Student: What is the target, and where does the binder sit?

Tutor: It is an IS6 family transposase from a Candidatus Bathyarchaeota archaeon, possibly just one domain. The site is a largely hydrophobic surface of strands and adjoining loops. All structures and binding outcomes here are computed, not measured.

Student: The target sequence is MSVNPSRIVRRLIALDETCVKVNGLDYWVYAVLDVDRNEVLSMRVYPSRNILTTKQFIDEVLNYCIGRPEFIVDNAPWLKHALEELGLTYNTEPFR

The starting binder, a nanobody, is QVQLVETGGGLVQPGGSLKLSCAASGSIEGFAMVGWYRQAPGKQRELVATMILDIPINSEDSVKGRFTISRDNAKNTVYLQMNSLKPEDTAVYYCNALWVLLGTKQYWGQGTQVTVSS

The two are predicted to dock like this:
Amino acid sequence: MSVNPSRIVRRLIALDETCVKVNGLDYWVYAVLDVDRNEVLSMRVYPSRNILTTKQFIDEVLNYCIGRPEFIVDNAPWLKHALEELGLTYNTEPFR
Amino acid sequence: QVQLVETGGGLVQPGGSLKLSCAASGSIEGFAMVGWYRQAPGKQRELVATMILDIPINSEDSVKGRFTISRDNAKNTVYLQMNSLKPEDTAVYYCNALWVLLGTKQYWGQGTQVTVSS
């Protein structure tokens, strides 16, 4: 099922983490989109949030990127913290 | 904008089987969740089964082992295989999808009627 994205120059990456609850259990869904290409690069689900898995997910995304893209995040202070620790740039925009 | 259309409902005898399909007008690979809800007359809509990414989850013990959710990303379609149907499964079945990138958005289909009656 998985598409293996090509490693190319990517300028702008939307990054989101969302918690969904099913049967009383939390599922933390992480997702990234190449905004210019409208291409979903990766989605993963974890039972909890922690800084290590967040950084690992971001590192995976960077494997699909030549250069260092700018990240777009929304209502995600945790994601901003992880990006800052990795020395990556980001902006926030209101999501609709 | 994604549109969801359910098909495959109908009248079936107890013990019978049906396979519901939910066709999406666009790619479903970017959805965090895709799944099925049902609503019987006089009751609240309830989750039947969902996939979080590729992980299938049945919401109710009463459908466990009888209903199987699956997806075909190439066809942008989600399925619900329903076996060993009981009168209590009678409801309108709705497809639902949750998008989370650049804003959270839910999409609902119009529903398909499933009636289990002798």

Tutor: Numbering runs sequentially along each chain, without an antibody scheme. Replacements are always in the binder, and each variant is built on and compared with the reference, the best design so far.

Student: Does Ile57Ser in CDR2 with Leu102Ile in CDR3 bind better or worse than the start?

Tutor: Far worse, by prediction. Ile57 originally packs on the target's Val22 and Tyr27, and Leu102 on its Ala14, Leu33 and Phe95. The variant has no reliable placement, so its contacts are unknown. Serine removes hydrophobic surface and isoleucine shifts a branch; either could be responsible.

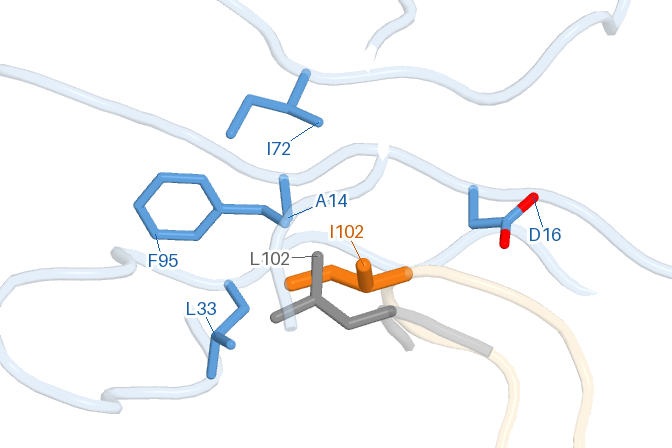
Leu102Ile, old side chain gray and new orange, with the target's Ala14, Asp16, Leu33 and Phe95 in blue. Here and below, any dashes link polar atoms that lie close in one sampled model; the text goes by what most predictions agree on, which may be fewer bonds.

Student: Where does Glu29Ser in CDR1 with Leu53Val in CDR2 stand?

Tutor: Ahead in predicted binding, so it becomes the reference. Glu29 only grazes the target, and Ser29 makes no steady contact. Val53 keeps leucine's contacts with the target's Met43 and Val45 but trades Arg44 for Val29. Binder residues Ile52, Ile55 and Val100 gain the target's Val22, Val45 and Asp16, respectively. The shorter valine may let the loops settle closer, though the serine could contribute.

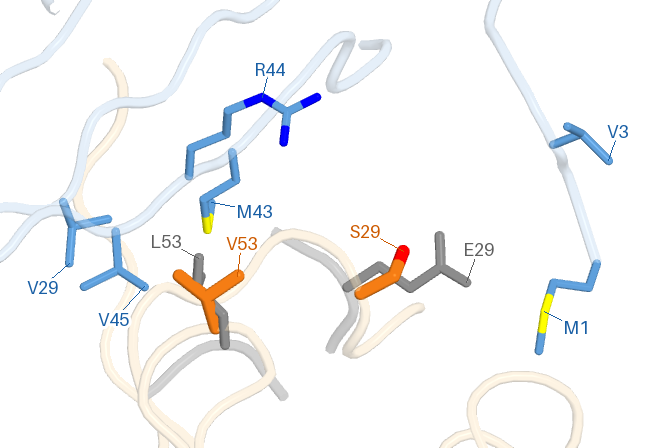
Leu53Val and Glu29Ser, with the target's Met1, Val29, Met43, Arg44 and Val45.

Student: I only want improvements. Does Leu102Val with Thr104Met, both in CDR3, qualify?

Tutor: It doesn't; predicted binding goes down. Val102 retains the target's Phe95 but loses Ala14 and Leu33, probably for lack of reach. Position 104 stays marginal, brushing the target's Thr18 instead of Arg96.

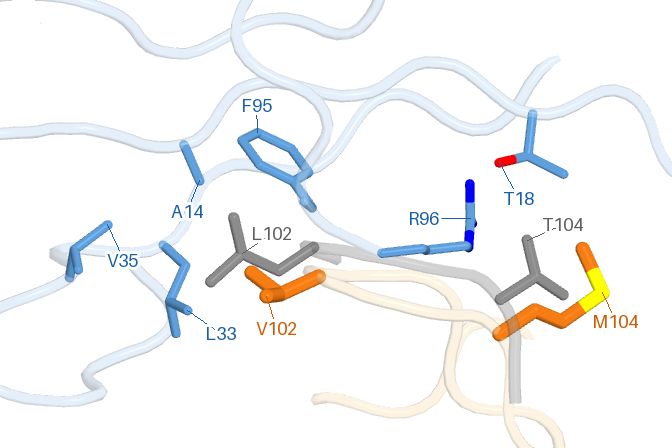
Leu102Val and Thr104Met, with the target's Ala14, Thr18, Leu33, Phe95 and Arg96.

Student: Does Val53Met with Gly103Met in CDR3 reduce the binder's hold?

Tutor: Yes, the modelled hold is greatly reduced. Met53 keeps the target's Met43 and Val45 but loses Val29. Gly103 skims the target's Phe95 and Arg96, whereas Met103 finds no steady partner. The long side chain may fit poorly at 53, or CDR3 may need glycine's flexibility.

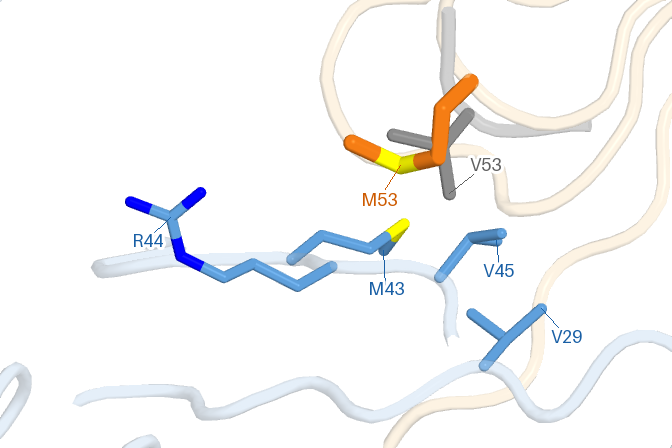
Val53Met, with the target's Val29, Met43, Arg44 and Val45.

Student: Should Ile57Tyr with Leu102Gly keep, gain or lose binding?

Tutor: It is expected to lose a great deal. Tyr57 covers the target's Val22 and Tyr27, as isoleucine does. Gly102 makes a backbone hydrogen bond to the target's Asp16 but gives up Ala14, Leu33 and Phe95. That bond seems a poor substitute for burying leucine.

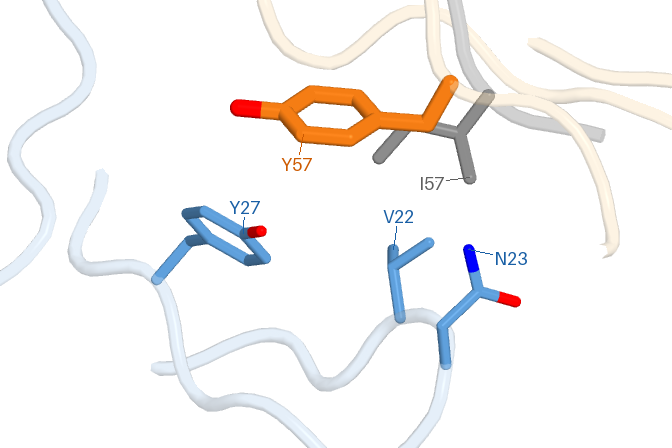
Ile57Tyr, with the target's Val22, Asn23 and Tyr27.

Student: Describe how Ala32Met in CDR1 with Ile55Pro in CDR2 binds.

Tutor: Much more weakly than the reference, the prediction says. Ala32 normally rests on the target's Val29, and Ile55 on its Val45. The variant finds no dependable binding position, so contacts can't settle the cause. Methionine might crowd the interface, or proline might distort CDR2.

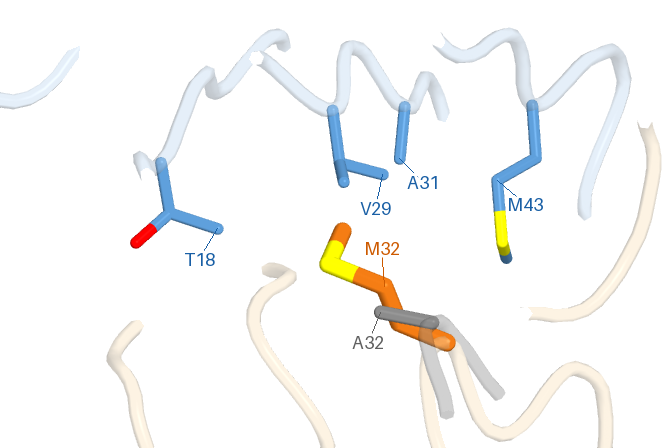
Ala32Met, with the target's Thr18, Val29, Ala31 and Met43.

Student: Is Asn58Tyr in CDR2 with Leu101Ile in CDR3 better or worse?

Tutor: Neither; predicted binding is about the same, and the reference stays. Position 58 keeps its backbone hydrogen bond to the target's Asn23, which needs no particular side chain. Ile101 retains the target's Ala31, Leu33 and Val40 and exchanges Val32 for Met43, apparently covering this hydrophobic patch comparably.

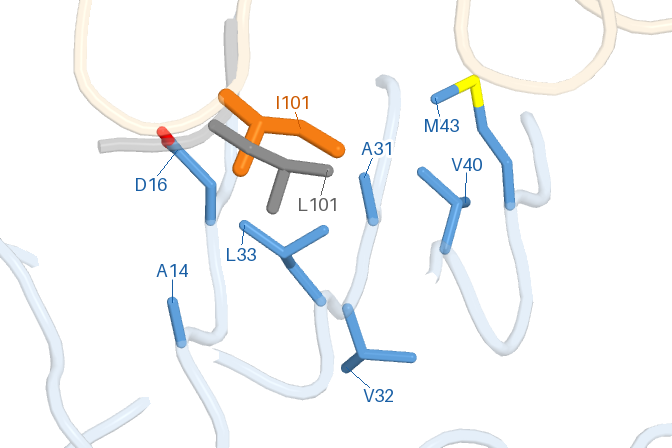
Leu101Ile, with the target's Ala31, Val32, Leu33, Val40 and Met43.

Student: Where does Val53Leu with Trp99Tyr in CDR3 rank?

Tutor: Behind the reference in computed binding. Leucine again touches the target's Arg44 instead of Val29, and the binder's Ile55 and Val100 lose the contacts they gained earlier. Tyr99 also drops tryptophan's faint touch on the target's Val40. Ser29 is still present, which hints that valine matters to the earlier gain, though Tyr99 clouds the comparison.

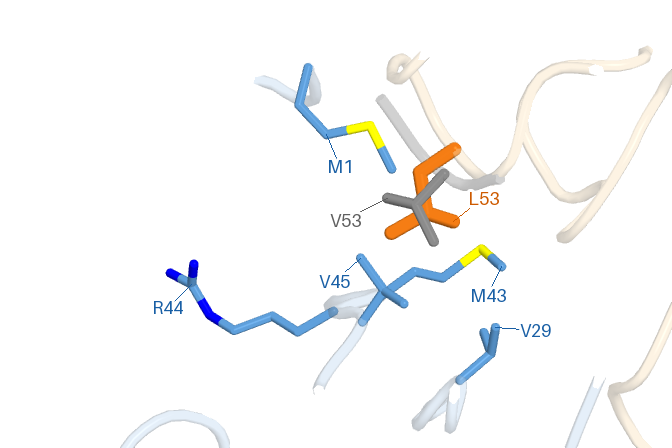
Val53Leu, with the target's Val29, Met43, Arg44 and Val45.

Student: Does Thr50Asp in CDR2 with Val100Ile in CDR3 count as an improvement?

Tutor: No; predicted binding falls sharply. Thr50 packs on the target's Val22, but Asp50 has no steady contact, and the binder's Ile52 slips from the target's Val22 and Tyr27 toward Val29. Ile100 keeps the target's Thr18 and trades Asp16 for Val29. A charge beside hydrophobic surface is a plausible culprit.

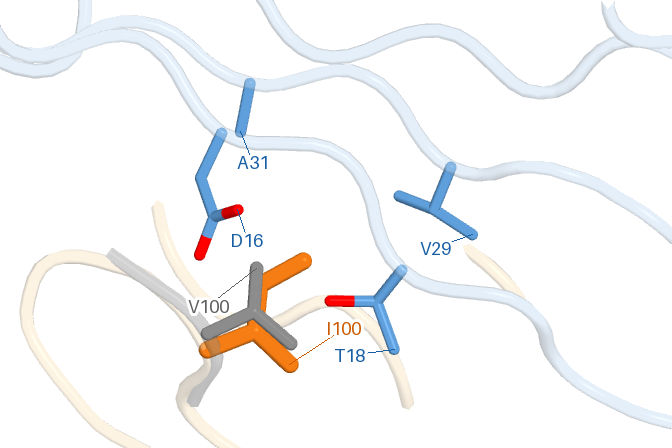
Val100Ile, with the target's Asp16, Thr18, Val29 and Ala31.

Student: Does Ile52Trp with Trp99Leu weaken the hold?

Tutor: Yes, severely in the prediction. Ile52 nestles among the target's Val20, Val22, Tyr27 and Val45, while Trp99 only brushes its Val40. No trustworthy complex emerges for the variant. Tryptophan may be too bulky at 52, although losing the ring at 99 could also matter.

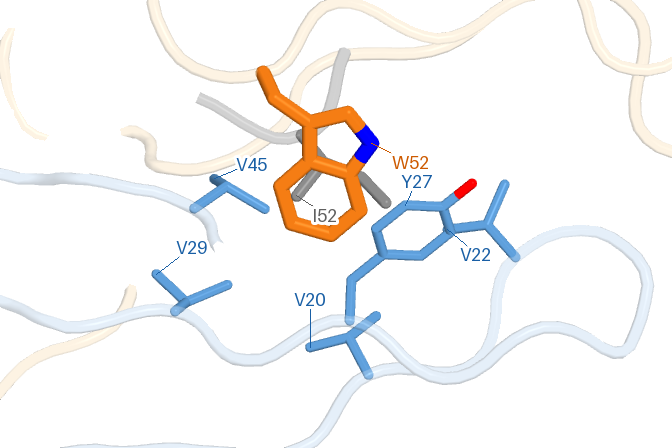
Ile52Trp, with the target's Val20, Val22, Tyr27 and Val45.

Student: Is Phe31Arg in CDR1 with Ile55Leu expected to keep, gain or lose binding?

Tutor: It is predicted to lose heavily. Position 31 grazes the target's Met43 either way, and Leu55 keeps the target's Val45 while adding Tyr27. The binder's Ile52 and Val100 lose the target's Val22 and Asp16, but these shifts hardly explain so large a drop.

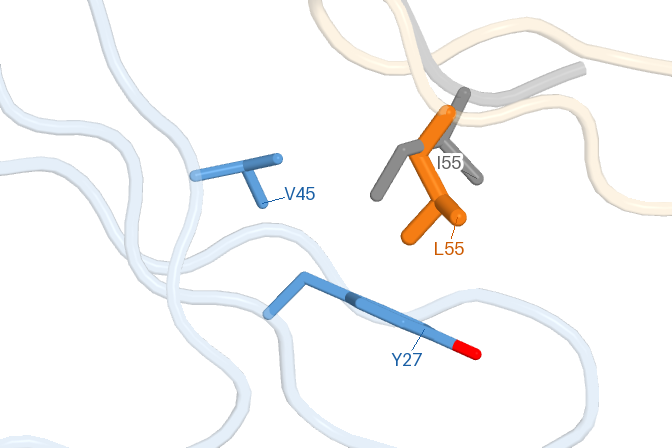
Ile55Leu, with the target's Tyr27 and Val45.

Student: How does Phe31Trp with Gly103Pro compare?

Tutor: Its modelled binding is far weaker. Trp31 still only skims the target's Met43. Pro103 loses glycine's light contacts, the binder's Leu102 loses the target's Leu33, and Ile52 loses its contact with Val22. Proline may bend CDR3 unfavorably, but the bulkier ring at 31 remains a suspect.

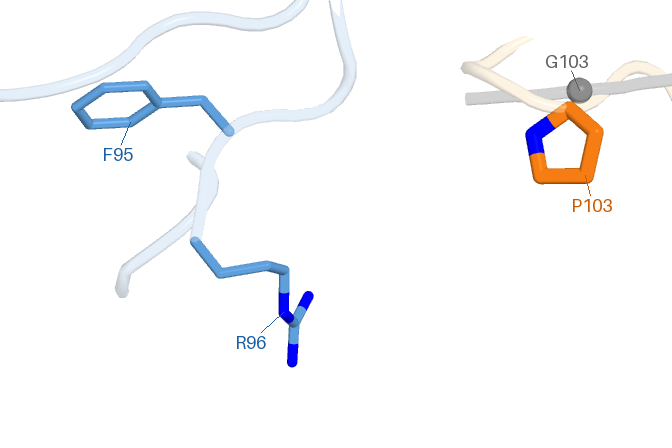
Gly103Pro, with the target's Phe95 and Arg96.

Student: Would Ala32Tyr with Thr50Glu be a better or worse one to order?

Tutor: Worse; predicted binding drops. Tyr32 keeps the target's Val29 and adds Thr18 and Val20, so a large residue can be placed there. Glu50, like aspartate, loses the target's Val22, and the binder's Ile52, Ile55 and Ile57 each shed a contact. Again an acid may be unsettling CDR2, or the tyrosine may displace it.

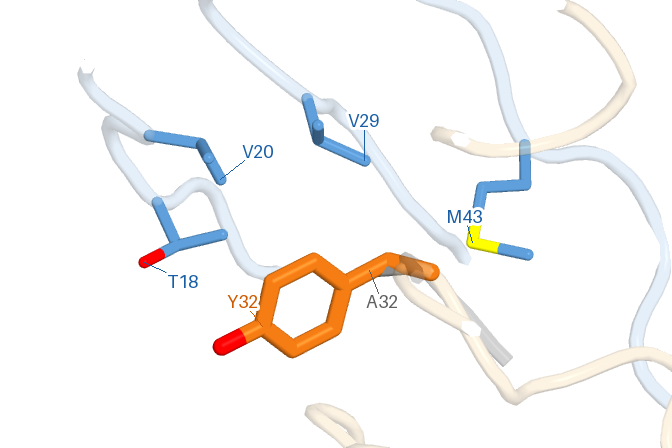
Ala32Tyr, with the target's Thr18, Val20 and Val29.

Student: Where does Val100Ile with Leu101Gly stand?

Tutor: Behind the reference, by prediction. Ile100 keeps the target's Asp16 and Thr18 and adds Val29 and Ala31. Gly101, however, abandons leucine's packing on the target's Ala31, Val32, Leu33 and Val40, merely brushing Asp16. The extra reach at 100 apparently can't repay that loss.

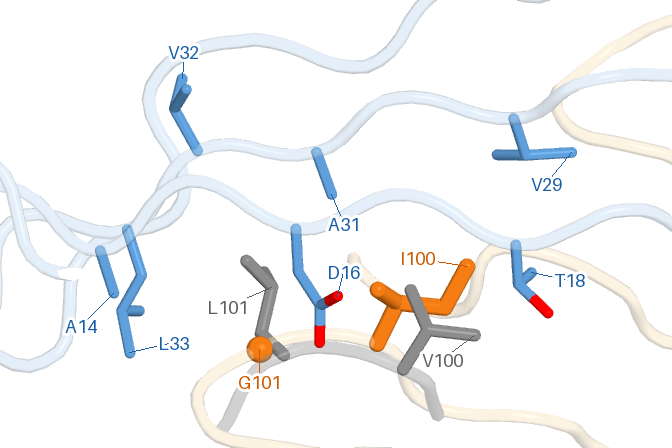
Val100Ile and Leu101Gly, with the target's Asp16, Thr18, Val29, Ala31, Val32 and Leu33.

Student: Does Val53Ile with Ile55Val qualify as a gain?

Tutor: It doesn't; predicted binding is about flat, so the reference stays. Ile53 trades the target's Val29 for Arg44, and Val55 scarcely reaches its Val45. The binder's Ile52 loses some packing, while its Ser29 gains a backbone hydrogen bond with the target's Met1. Since leucine makes the same contacts at 53, the branch near the backbone that valine and isoleucine share may matter more than touching Val29.

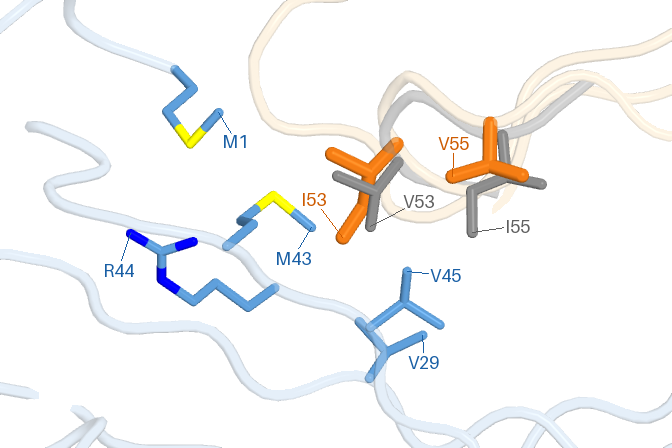
Val53Ile and Ile55Val, with the target's Met1, Val29, Met43, Arg44 and Val45.

Student: Does Leu101Phe with Leu102Ile loosen the hold?

Tutor: Yes, the computed hold is reduced. Phe101 keeps all of leucine's partners and adds the target's Met43. Ile102 keeps the target's Ala14 and Phe95 but misses Leu33, as valine and glycine do. This suggests leucine's shape suits that spot, though phenylalanine may share the blame.

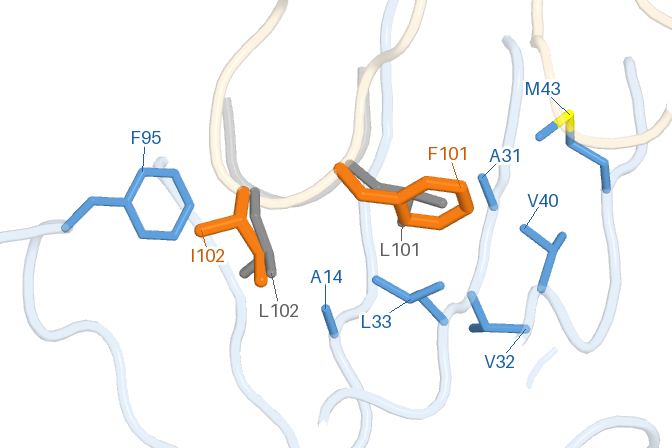
Leu101Phe and Leu102Ile, with the target's Ala14, Ala31, Leu33, Val40, Met43 and Phe95.

Student: Should Gly30Ser in CDR1 with Lys105Arg in CDR3 keep, gain or lose binding?

Tutor: It is predicted to gain, and becomes the reference. Gly30 only grazes the target's Val40 and Met43, whereas Ser30 packs on Val40 and hydrogen-bonds to the backbone of the target's Met1. Neither residue at 105 makes steady contact. Serine's small polar side chain is the likelier cause, though it isn't tested alone.

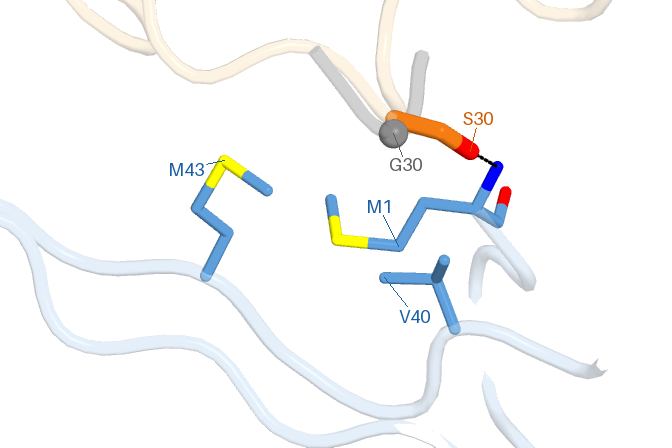
Gly30Ser, with the target's Met1, Val40 and Met43.

Student: Which design is best overall?

Tutor: That one, carrying Glu29Ser, Gly30Ser, Leu53Val and Lys105Arg. It is predicted to bind better than the start, with a confidently modelled interface.

Its sequence is QVQLVETGGGLVQPGGSLKLSCAASGSISSFAMVGWYRQAPGKQRELVATMIVDIPINSEDSVKGRFTISRDNAKNTVYLQMNSLKPEDTAVYYCNALWVLLGTRQYWGQGTQVTVSS

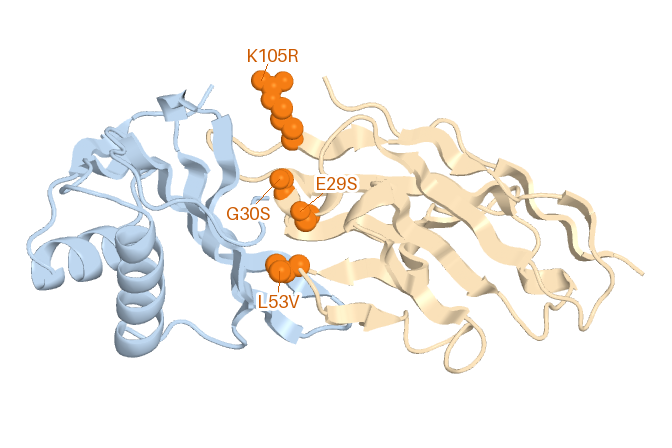
The final complex, target pale blue and binder pale orange, with side chains that differ from the start as orange spheres.

Student: What does this target want from a binder?

Tutor: The predictions favor closely fitting aliphatic side chains, with the caution that every replacement comes paired. In CDR2, they favor Ile52 and Ile57 against the target's Val22 and Tyr27, and a compact branched residue such as Val53, beside Ile55, over its Val45. In CDR3, they favor Val100 by the target's Thr18, leucine or isoleucine at 101 over its Ala31, Leu33 and Val40, and Leu102 among its Ala14, Leu33 and Phe95. In CDR1, they favor small polar residues: Ser27, Ser29 and Ser30 all hydrogen-bond to the backbone of the target's Met1 in the final model.

They argue against acids at binder position 50, bulk at 32 or 52, leucine or methionine at 53, proline at 55, shrinking 101 or 102, and replacing Phe31 or Gly103.